# Fitting a minibinder to a ComEA family protein

The surface this binder covers is made of a short helix, a neighboring turn and loop, and the helix at the end of the target's chain. The target is a ComEA family DNA-binding protein from Desulfuromonas, possibly just one domain of it, and the minibinder is 65 residues long.

Target sequence: MFSVYMVSRLVFREENPPAFFVLQDPGAVVGLGDGFPWQGIRQIDDECSPESVILLTFSESGAAAPFYRGGNTPLVSGELLSLTPLNAEKATLSRSWLPASQRIALSIPLHPDRMALVDWTFLPGIGPKLAERIEADRQKNGDFGSLEALQRVTGIGPKRIESWKIFFE

Starting binder: QFPKEFKNEKEYDEFLDEAIKYVEKYGSKFPLALKFLKWVKKLFNFLYFIEIVIEILEIVEKAAQ

Folding the sequences together gives this model.
Amino acid sequence: MFSVYMVSRLVFREENPPAFFVLQDPGAVVGLGDGFPWQGIRQIDDECSPESVILLTFSESGAAAPFYRGGNTPLVSGELLSLTPLNAEKATLSRSWLPASQRIALSIPLHPDRMALVDWTFLPGIGPKLAERIEADRQKNGDFGSLEALQRVTGIGPKRIESWKIFFE
Amino acid sequence: QFPKEFKNEKEYDEFLDEAIKYVEKYGSKFPLALKFLKWVKKLFNFLYFIEIVIEILEIVEKAAQ
Repeated sequence: MFSVYMVSRLVFREENPPAFFVLQDPGAVVGLGDGFPWQGIRQIDDECSPESVILLTFSESGAAAPFYRGGNTPLVSGELLSLTPLNAEKATLSRSWLPASQRIALSIPLHPDRMALVDWTFLPGIGPKLAERIEADRQKNGDFGSLEALQRVTGIGPKRIESWKIFFE
Repeated sequence: QFPKEFKNEKEYDEFLDEAIKYVEKYGSKFPLALKFLKWVKKLFNFLYFIEIVIEILEIVEKAAQ
């Protein structure tokens, strides 16, 4: 099945920014999605909390930041943030993970418990059936916690784990 | 803008060579992307990854100078 990914929808509002730097640094690299005044990939250099990112991005756009629900647990590189309006002044924050292809491009290590079903197919040797087995295993037996724990899934042995290590934390 | 289709396997193989050189130009800025491209280049079934390779390159291009 051939599928055209619309890569630019969440990643590409960024104009040609020579200063845009994408490495694993003390800050966090996060995606800003629906509900944000600017959408795309953003490196946050200092305080990496949802509150600070919302205040910063709305301030830069000249827009009033909403009051929001969704907590303030520090951000981790590879997170995707979305704001869903409740009304003109309030929003709900949703936190999810950027697609694995985007994390790979941005040099953000993958994690087995931060993978959607389709993300598994980015790894050589994982087709749709194995990807479904991995996800079914996680639903039945809980999070993996580590790359090595994937070996509990039939069809995943030490050689595959070794071949994938460079992409995982 | 990167092509989203290739006429044959050789054209894609040559594209992968150029993509690897392109990402190498940025040194260590995109280490996982570079390693992924090199890994795909070595696979017998490397055509399977066309869509993913294009997505990665578009992101690298936007993130680079």

All the structures and binding outcomes here come from computation, and none has been measured.

At the start, the binder's helix 2 lies against the target's Ile104, Ser107, Pro124, Ile166 and Phe167. Its helix 3 runs past Ser101, Gln102, Ala105, Leu106 and Phe122. Each candidate makes one edit to the binder and is compared with the reference, the best design up to that point.

## Along the target's short helix

E55R, in the binder's helix 3, is predicted to weaken binding. Glu55 rests against the target's Ser101 and hydrogen-bonds to it, whereas with arginine the model cannot place the binder reliably. A carboxylate readily accepts a hydrogen bond from serine, and the longer, positive arginine probably cannot stand in for it.

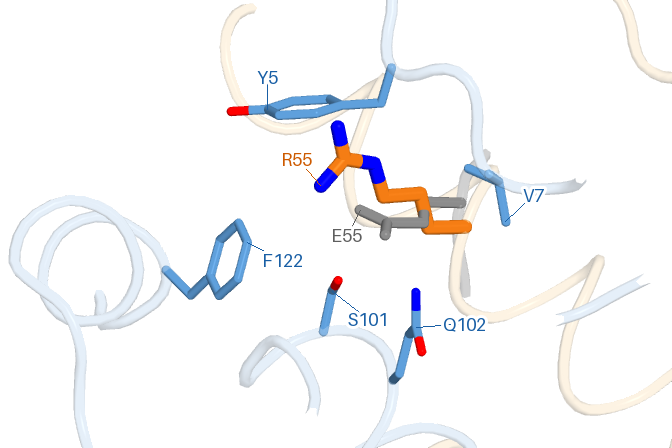
E55R laid onto the earlier pose near Ser101 and Gln102, with the old side chain gray, the new one orange and target residues blue. Throughout, dashed lines are the polar contacts of just the one model drawn; the text goes by what most predictions agree on, which may be fewer bonds.

The model says L32M strengthens the interface. Leu32, in helix 2, touches the target's Ile104 and Ser107. Methionine keeps both and extends to Ile108, Pro109 and Phe167 as the binder shifts position. Its flexible, unbranched chain seems to reach further into this largely nonpolar patch. L32M joins the reference.

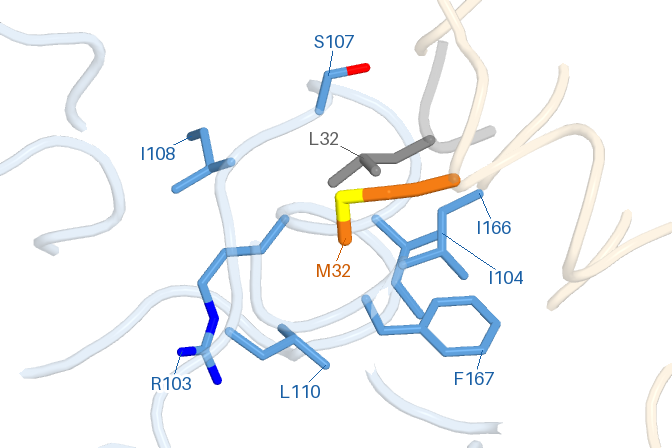
L32M among the target's Ile104, Ser107, Ile108 and Phe167.

After I56Q, the binder is expected to hold the target far more loosely than the reference does. Ile56 sits against the target's Ser101 and Ala105, and glutamine leaves the binding arrangement uncertain. A likely cost is burying a polar amide where a hydrocarbon fits.

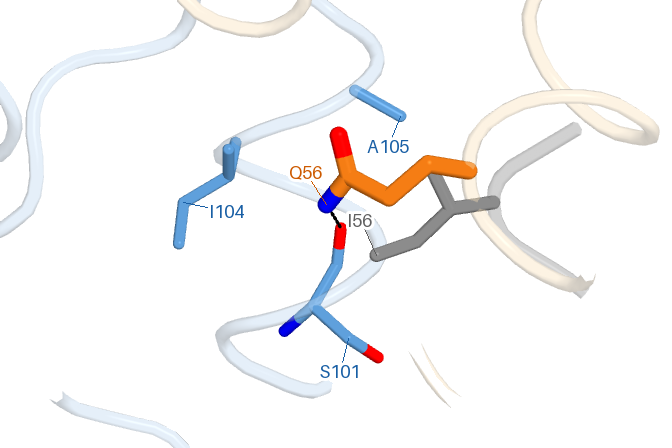
I56Q beside the target's Ser101, Ile104 and Ala105.

Next comes I59T, which appears to enhance binding in the model. Threonine meets the same target residues as isoleucine: Gln102, Ala105 and Leu106. Elsewhere, the binder's Phe49 gains contact with Pro124, and its Glu55 with Ser101. A smaller side chain that is still branched may let helix 3 settle better. I59T is carried forward.

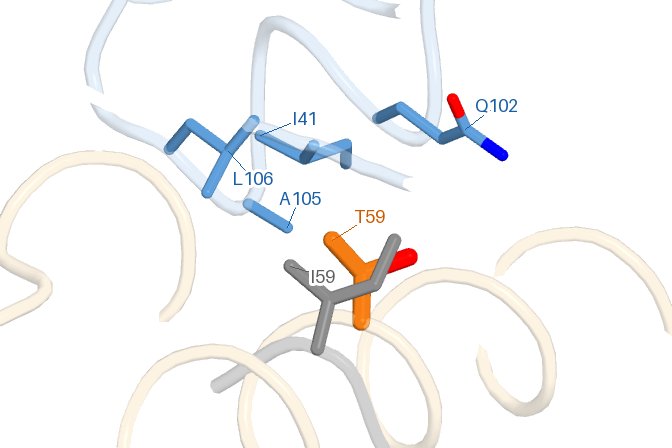
I59T next to the target's Gln102, Ala105 and Leu106.

## Around Pro124 and along helix 3

W39F seems to diminish predicted affinity sharply. Trp39, in helix 2, lies against the target's Pro124 and Ser163, but the phenylalanine version has no dependable docking position. Proline rings stack well on aromatic faces, and a single ring may be too small to span what tryptophan covers.

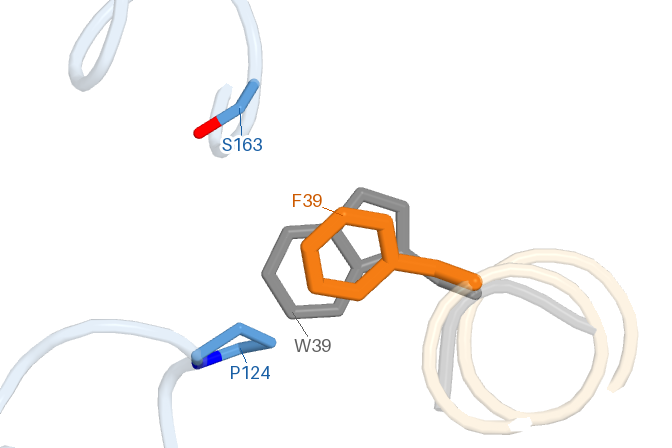
W39F laid onto the earlier pose, with the target's Pro124 and Ser163.

The I56V edit compromises computed affinity. Valine keeps the contacts with the target's Ser101 and Ala105, but misses Ile104, which Ile56 reaches in the current reference. Together with the glutamine result, this suggests that the position needs both nonpolar character and isoleucine's length.

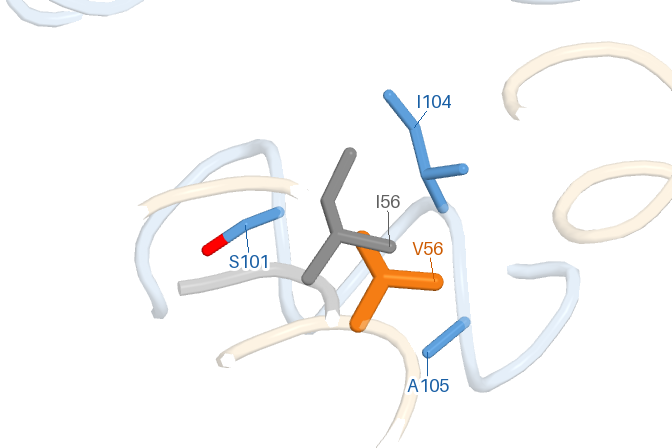
I56V beside the target's Ser101, Ile104 and Ala105.

I54Y, also in helix 3, weakens predicted binding. Neither side chain has a lasting contact with the target. The binder's Tyr48 picks up Thr121 and its Glu55 picks up Gln102, so the contacts do not explain the decline.

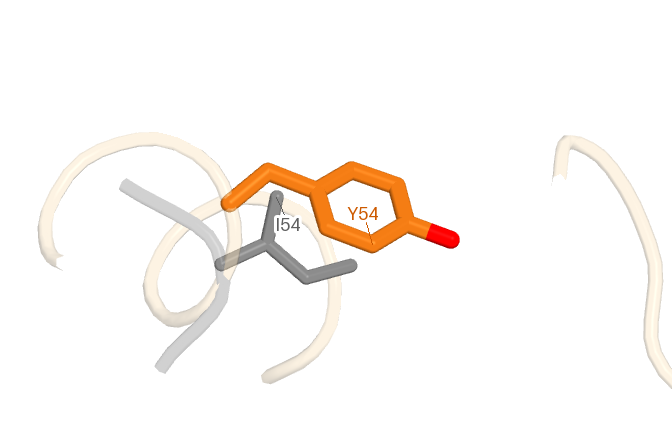
I54Y, with no target residue close enough to show.

According to the model, F49V greatly weakens the interface. Phe49, in helix 3, leans on the target's Leu123 and Pro124. Valine holds neither, and the binder's Leu43 loses Pro124 too. The short side chain apparently cannot bridge the gap to this loop.

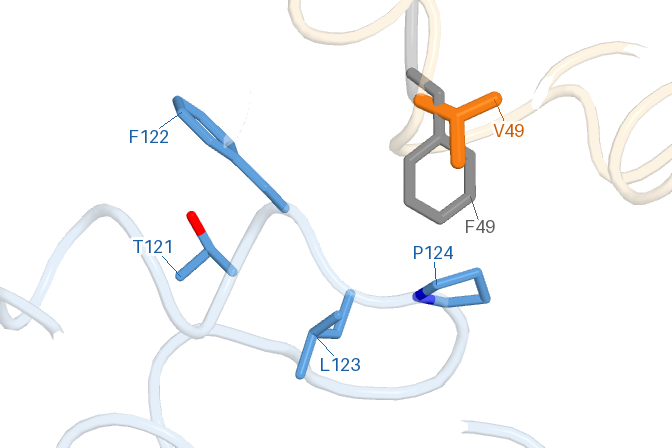
F49V near the target's Phe122, Leu123 and Pro124.

With Y48F, the binder is predicted to hold on about as tightly as the reference. Tyr48, in helix 3, only grazes the target's Thr121 and Ile126 through Pro128. Phenylalanine makes no persistent contact, while the binder's Glu55 gains one with Gln102. The hydroxyl seems to contribute little in this arrangement, and the reference keeps tyrosine.

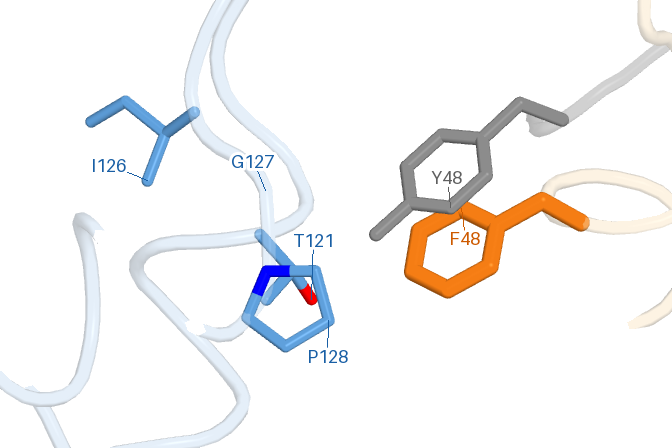
Y48F near the target's Thr121, Ile126, Gly127 and Pro128.

## The nonpolar patch and its edges

M32V is modeled next, and it appears to impair binding severely. Met32 now spans the target's Ile104, Ser107, Ile108 and Phe167, while valine yields no trustworthy complex. Valine is probably too short for the patch, and its branch next to the backbone is less comfortable in a helix.

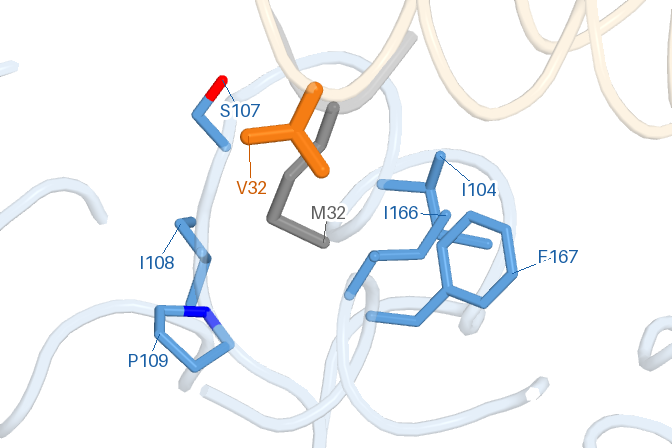
M32V laid onto the earlier pose, among the target's Ile104, Ser107, Ile108 and Phe167.

L43F seems to lower predicted affinity. Leu43, in a binder loop, touches the target's Pro124, and phenylalanine fails to keep that contact. The binder's Phe49 also trades Pro124 for Phe122, and Glu55 gains Gln102. The bulkier ring may disturb the fit around the proline.

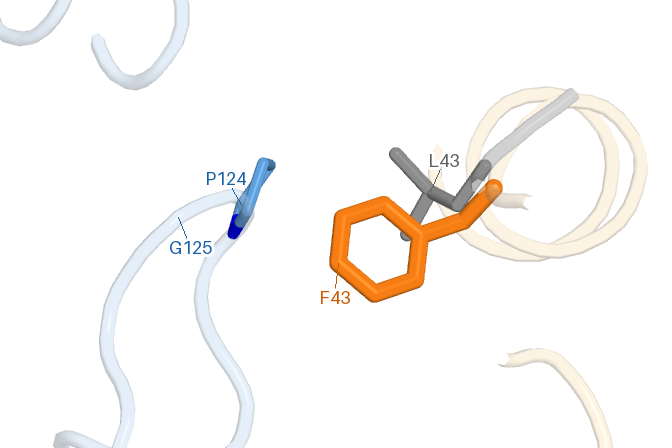
L43F beside the target's Pro124 and Gly125.

The E55K edit reduces expected affinity. In this reference, Glu55 hydrogen-bonds to the target's Ser101 and Gln102. Lysine merely brushes Ser101, and the binder's Phe49 loses Pro124. Both positive replacements have now fared worse, which points to a preference for a hydrogen-bond acceptor here.

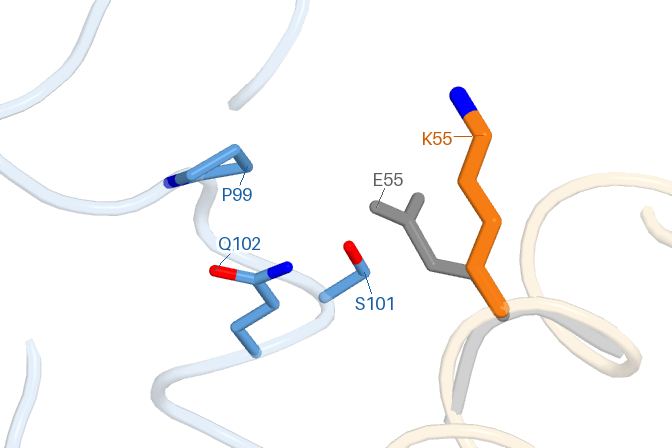
E55K near the target's Pro99, Ser101 and Gln102.

M32A, back in helix 2, is computed to weaken binding greatly. Alanine's methyl group cannot cover methionine's span from Ile104 to Phe167 on the target, and the binder's placement becomes uncertain. Alanine suits helices well, so lost nonpolar bulk is the likelier cause, as it may be for valine.

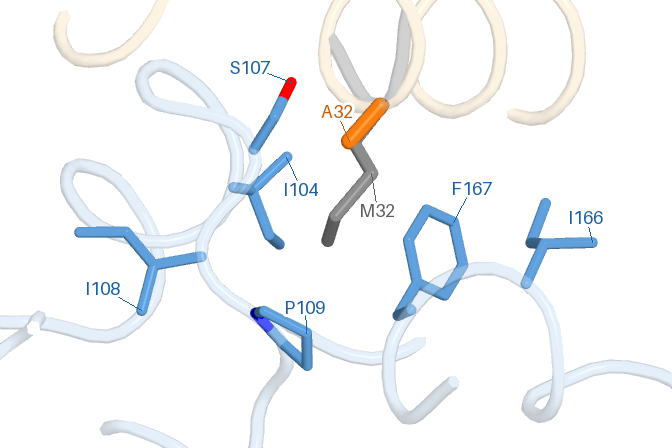
M32A laid onto the earlier pose, with the target's Ile104, Ile108 and Phe167.

The model finds that W39M leaves a much weaker interface. Without tryptophan against the target's Pro124 and Ser163, it again reaches no convincing arrangement. Neither a smaller ring nor a flexible nonpolar chain substitutes, suggesting that tryptophan's broad, flat surface is what matters.

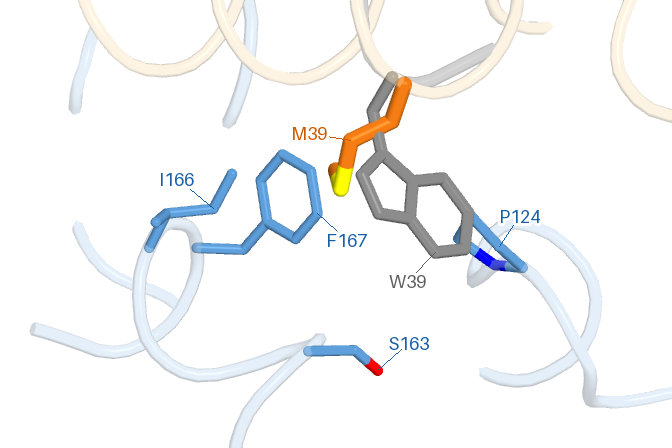
W39M laid onto the earlier pose, near the target's Pro124, Ser163, Ile166 and Phe167.

After M32R, the predicted hold on the target is far looser than the reference's. Arginine has ample length, but it would bring a charge to where methionine meets the target's Ile104, Ile108 and Phe167. No reliable complex emerges. The position appears to need reach and nonpolar character together.

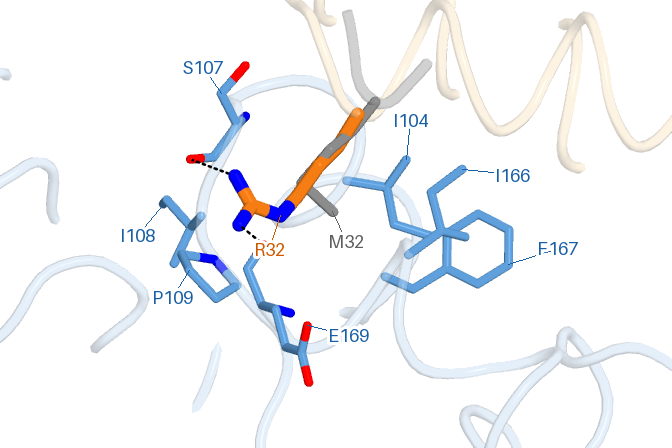
M32R among the target's Ile104, Ile108, Phe167 and Glu169.

In the case of F49K, modeled binding appears to suffer. Lysine gives up the ring's contacts with the target's Leu123 and Pro124 and hydrogen-bonds to the backbone of Thr121 instead. That bond may offer partial compensation, since the setback is smaller than with valine.

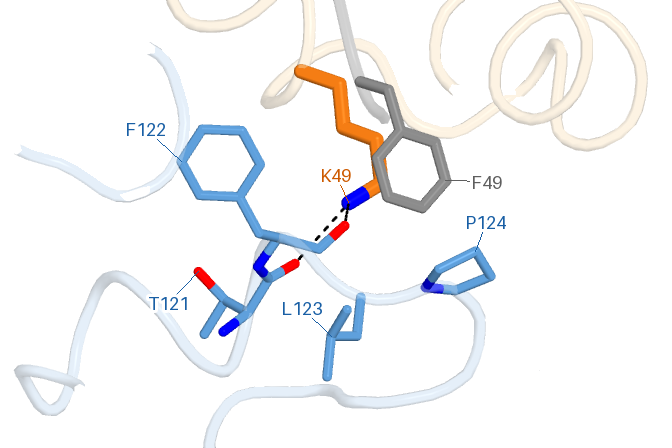
F49K near the target's Thr121, Leu123 and Pro124.

## Phe122 and the binder's loops

F36Y seems to enhance predicted affinity. Phe36, in helix 2, sits against the target's Ile104 and Phe167. Tyrosine keeps these, adds contact with Phe122 and hydrogen-bonds to that residue's backbone. The binder's Leu43 and Phe49 both lose Pro124, but a hydroxyl with a ready partner, on a ring that still fits, plausibly outweighs this. F36Y enters the reference.

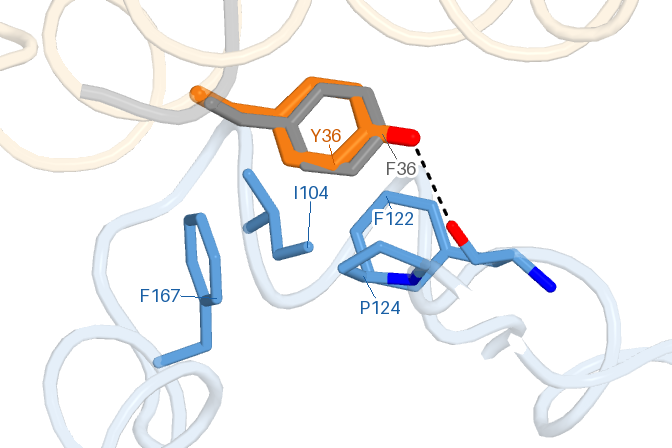
F36Y among the target's Ile104, Phe122, Pro124 and Phe167.

The F30T edit badly compromises computed affinity. Both side chains, in the loop before helix 2, only skim the target's Ala105 and Ser107, yet the binder shifts position. Such light contacts do not account for so large a loss. The ring may instead support the binder's own structure.

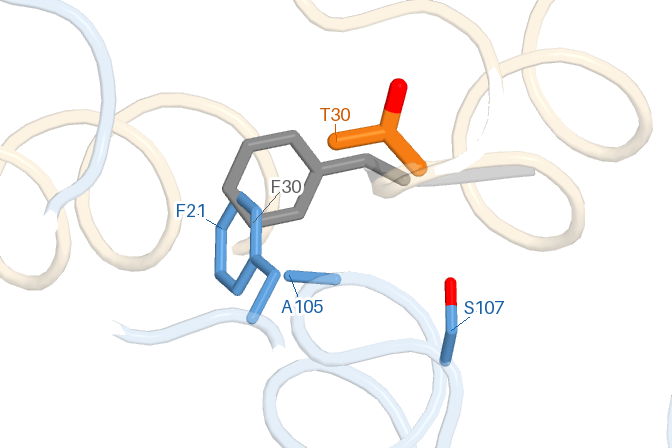
F30T with the old binder laid onto the new pose, near the target's Phe21, Ala105 and Ser107.

F46D, in the loop before helix 3, is predicted to strengthen binding. Neither residue stays in touch with the target, but the binder's nearby Tyr48 now hydrogen-bonds to Thr121 and rests against Thr121 and Phe122. Aspartate often stabilizes the start of a helix, so it may help position Tyr48 indirectly. F46D is kept.

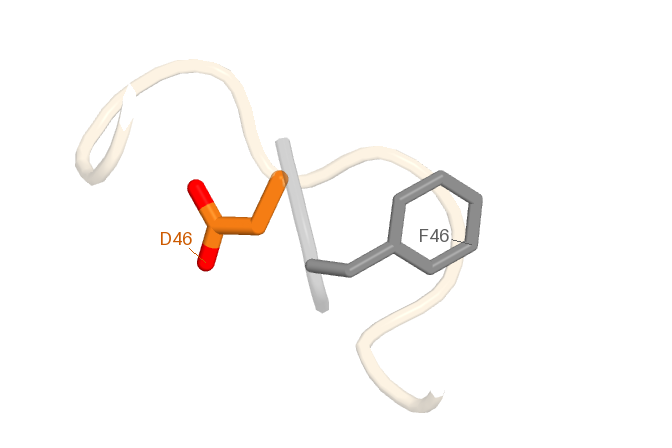
F46D, with no target residue near enough to appear.

## The whole interface

The best design overall carries L32M/F36Y/F46D/I59T. It is predicted to bind far better than the starting design, and the model is confident of its interface.

Final binder: QFPKEFKNEKEYDEFLDEAIKYVEKYGSKFPMALKYLKWVKKLFNDLYFIEIVIEILETVEKAAQ

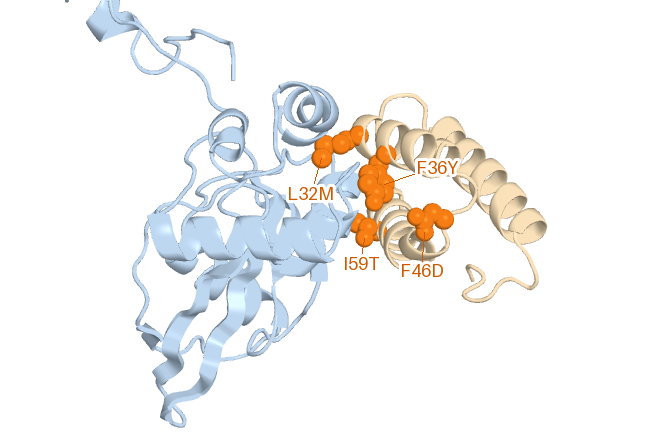
The final complex, with the target pale blue, the binder pale orange and the side chains that differ from the start as orange spheres.

The predictions favor an interface anchored by the binder's helix 2. Position 32 wants a long, nonpolar side chain for the target's Ile104, Ile108 and Phe167, with methionine the best of those tried. Position 36 favors tyrosine, which pairs nonpolar contact with a hydrogen bond to the backbone of Phe122. Position 39 wants tryptophan's broad face against Pro124.

On helix 3, they favor phenylalanine at 49, which ends up against the target's Phe122, and isoleucine at 56, reaching Ile104 and Ala105. Glutamate at 55 supplies an acceptor for Ser101, and the smaller threonine suits 59. Tyr48 engages Thr121 in the final design, although its hydroxyl seemed dispensable earlier. In the loops, aspartate is preferred at 46 and phenylalanine at 30, despite little or no direct contact.

The predictions argue against shrinking the side chains at 30, 32, 39, 49 or 56, putting a positive charge at 32, 49 or 55, placing a polar amide at 56, and adding aromatic bulk at 43 or 54.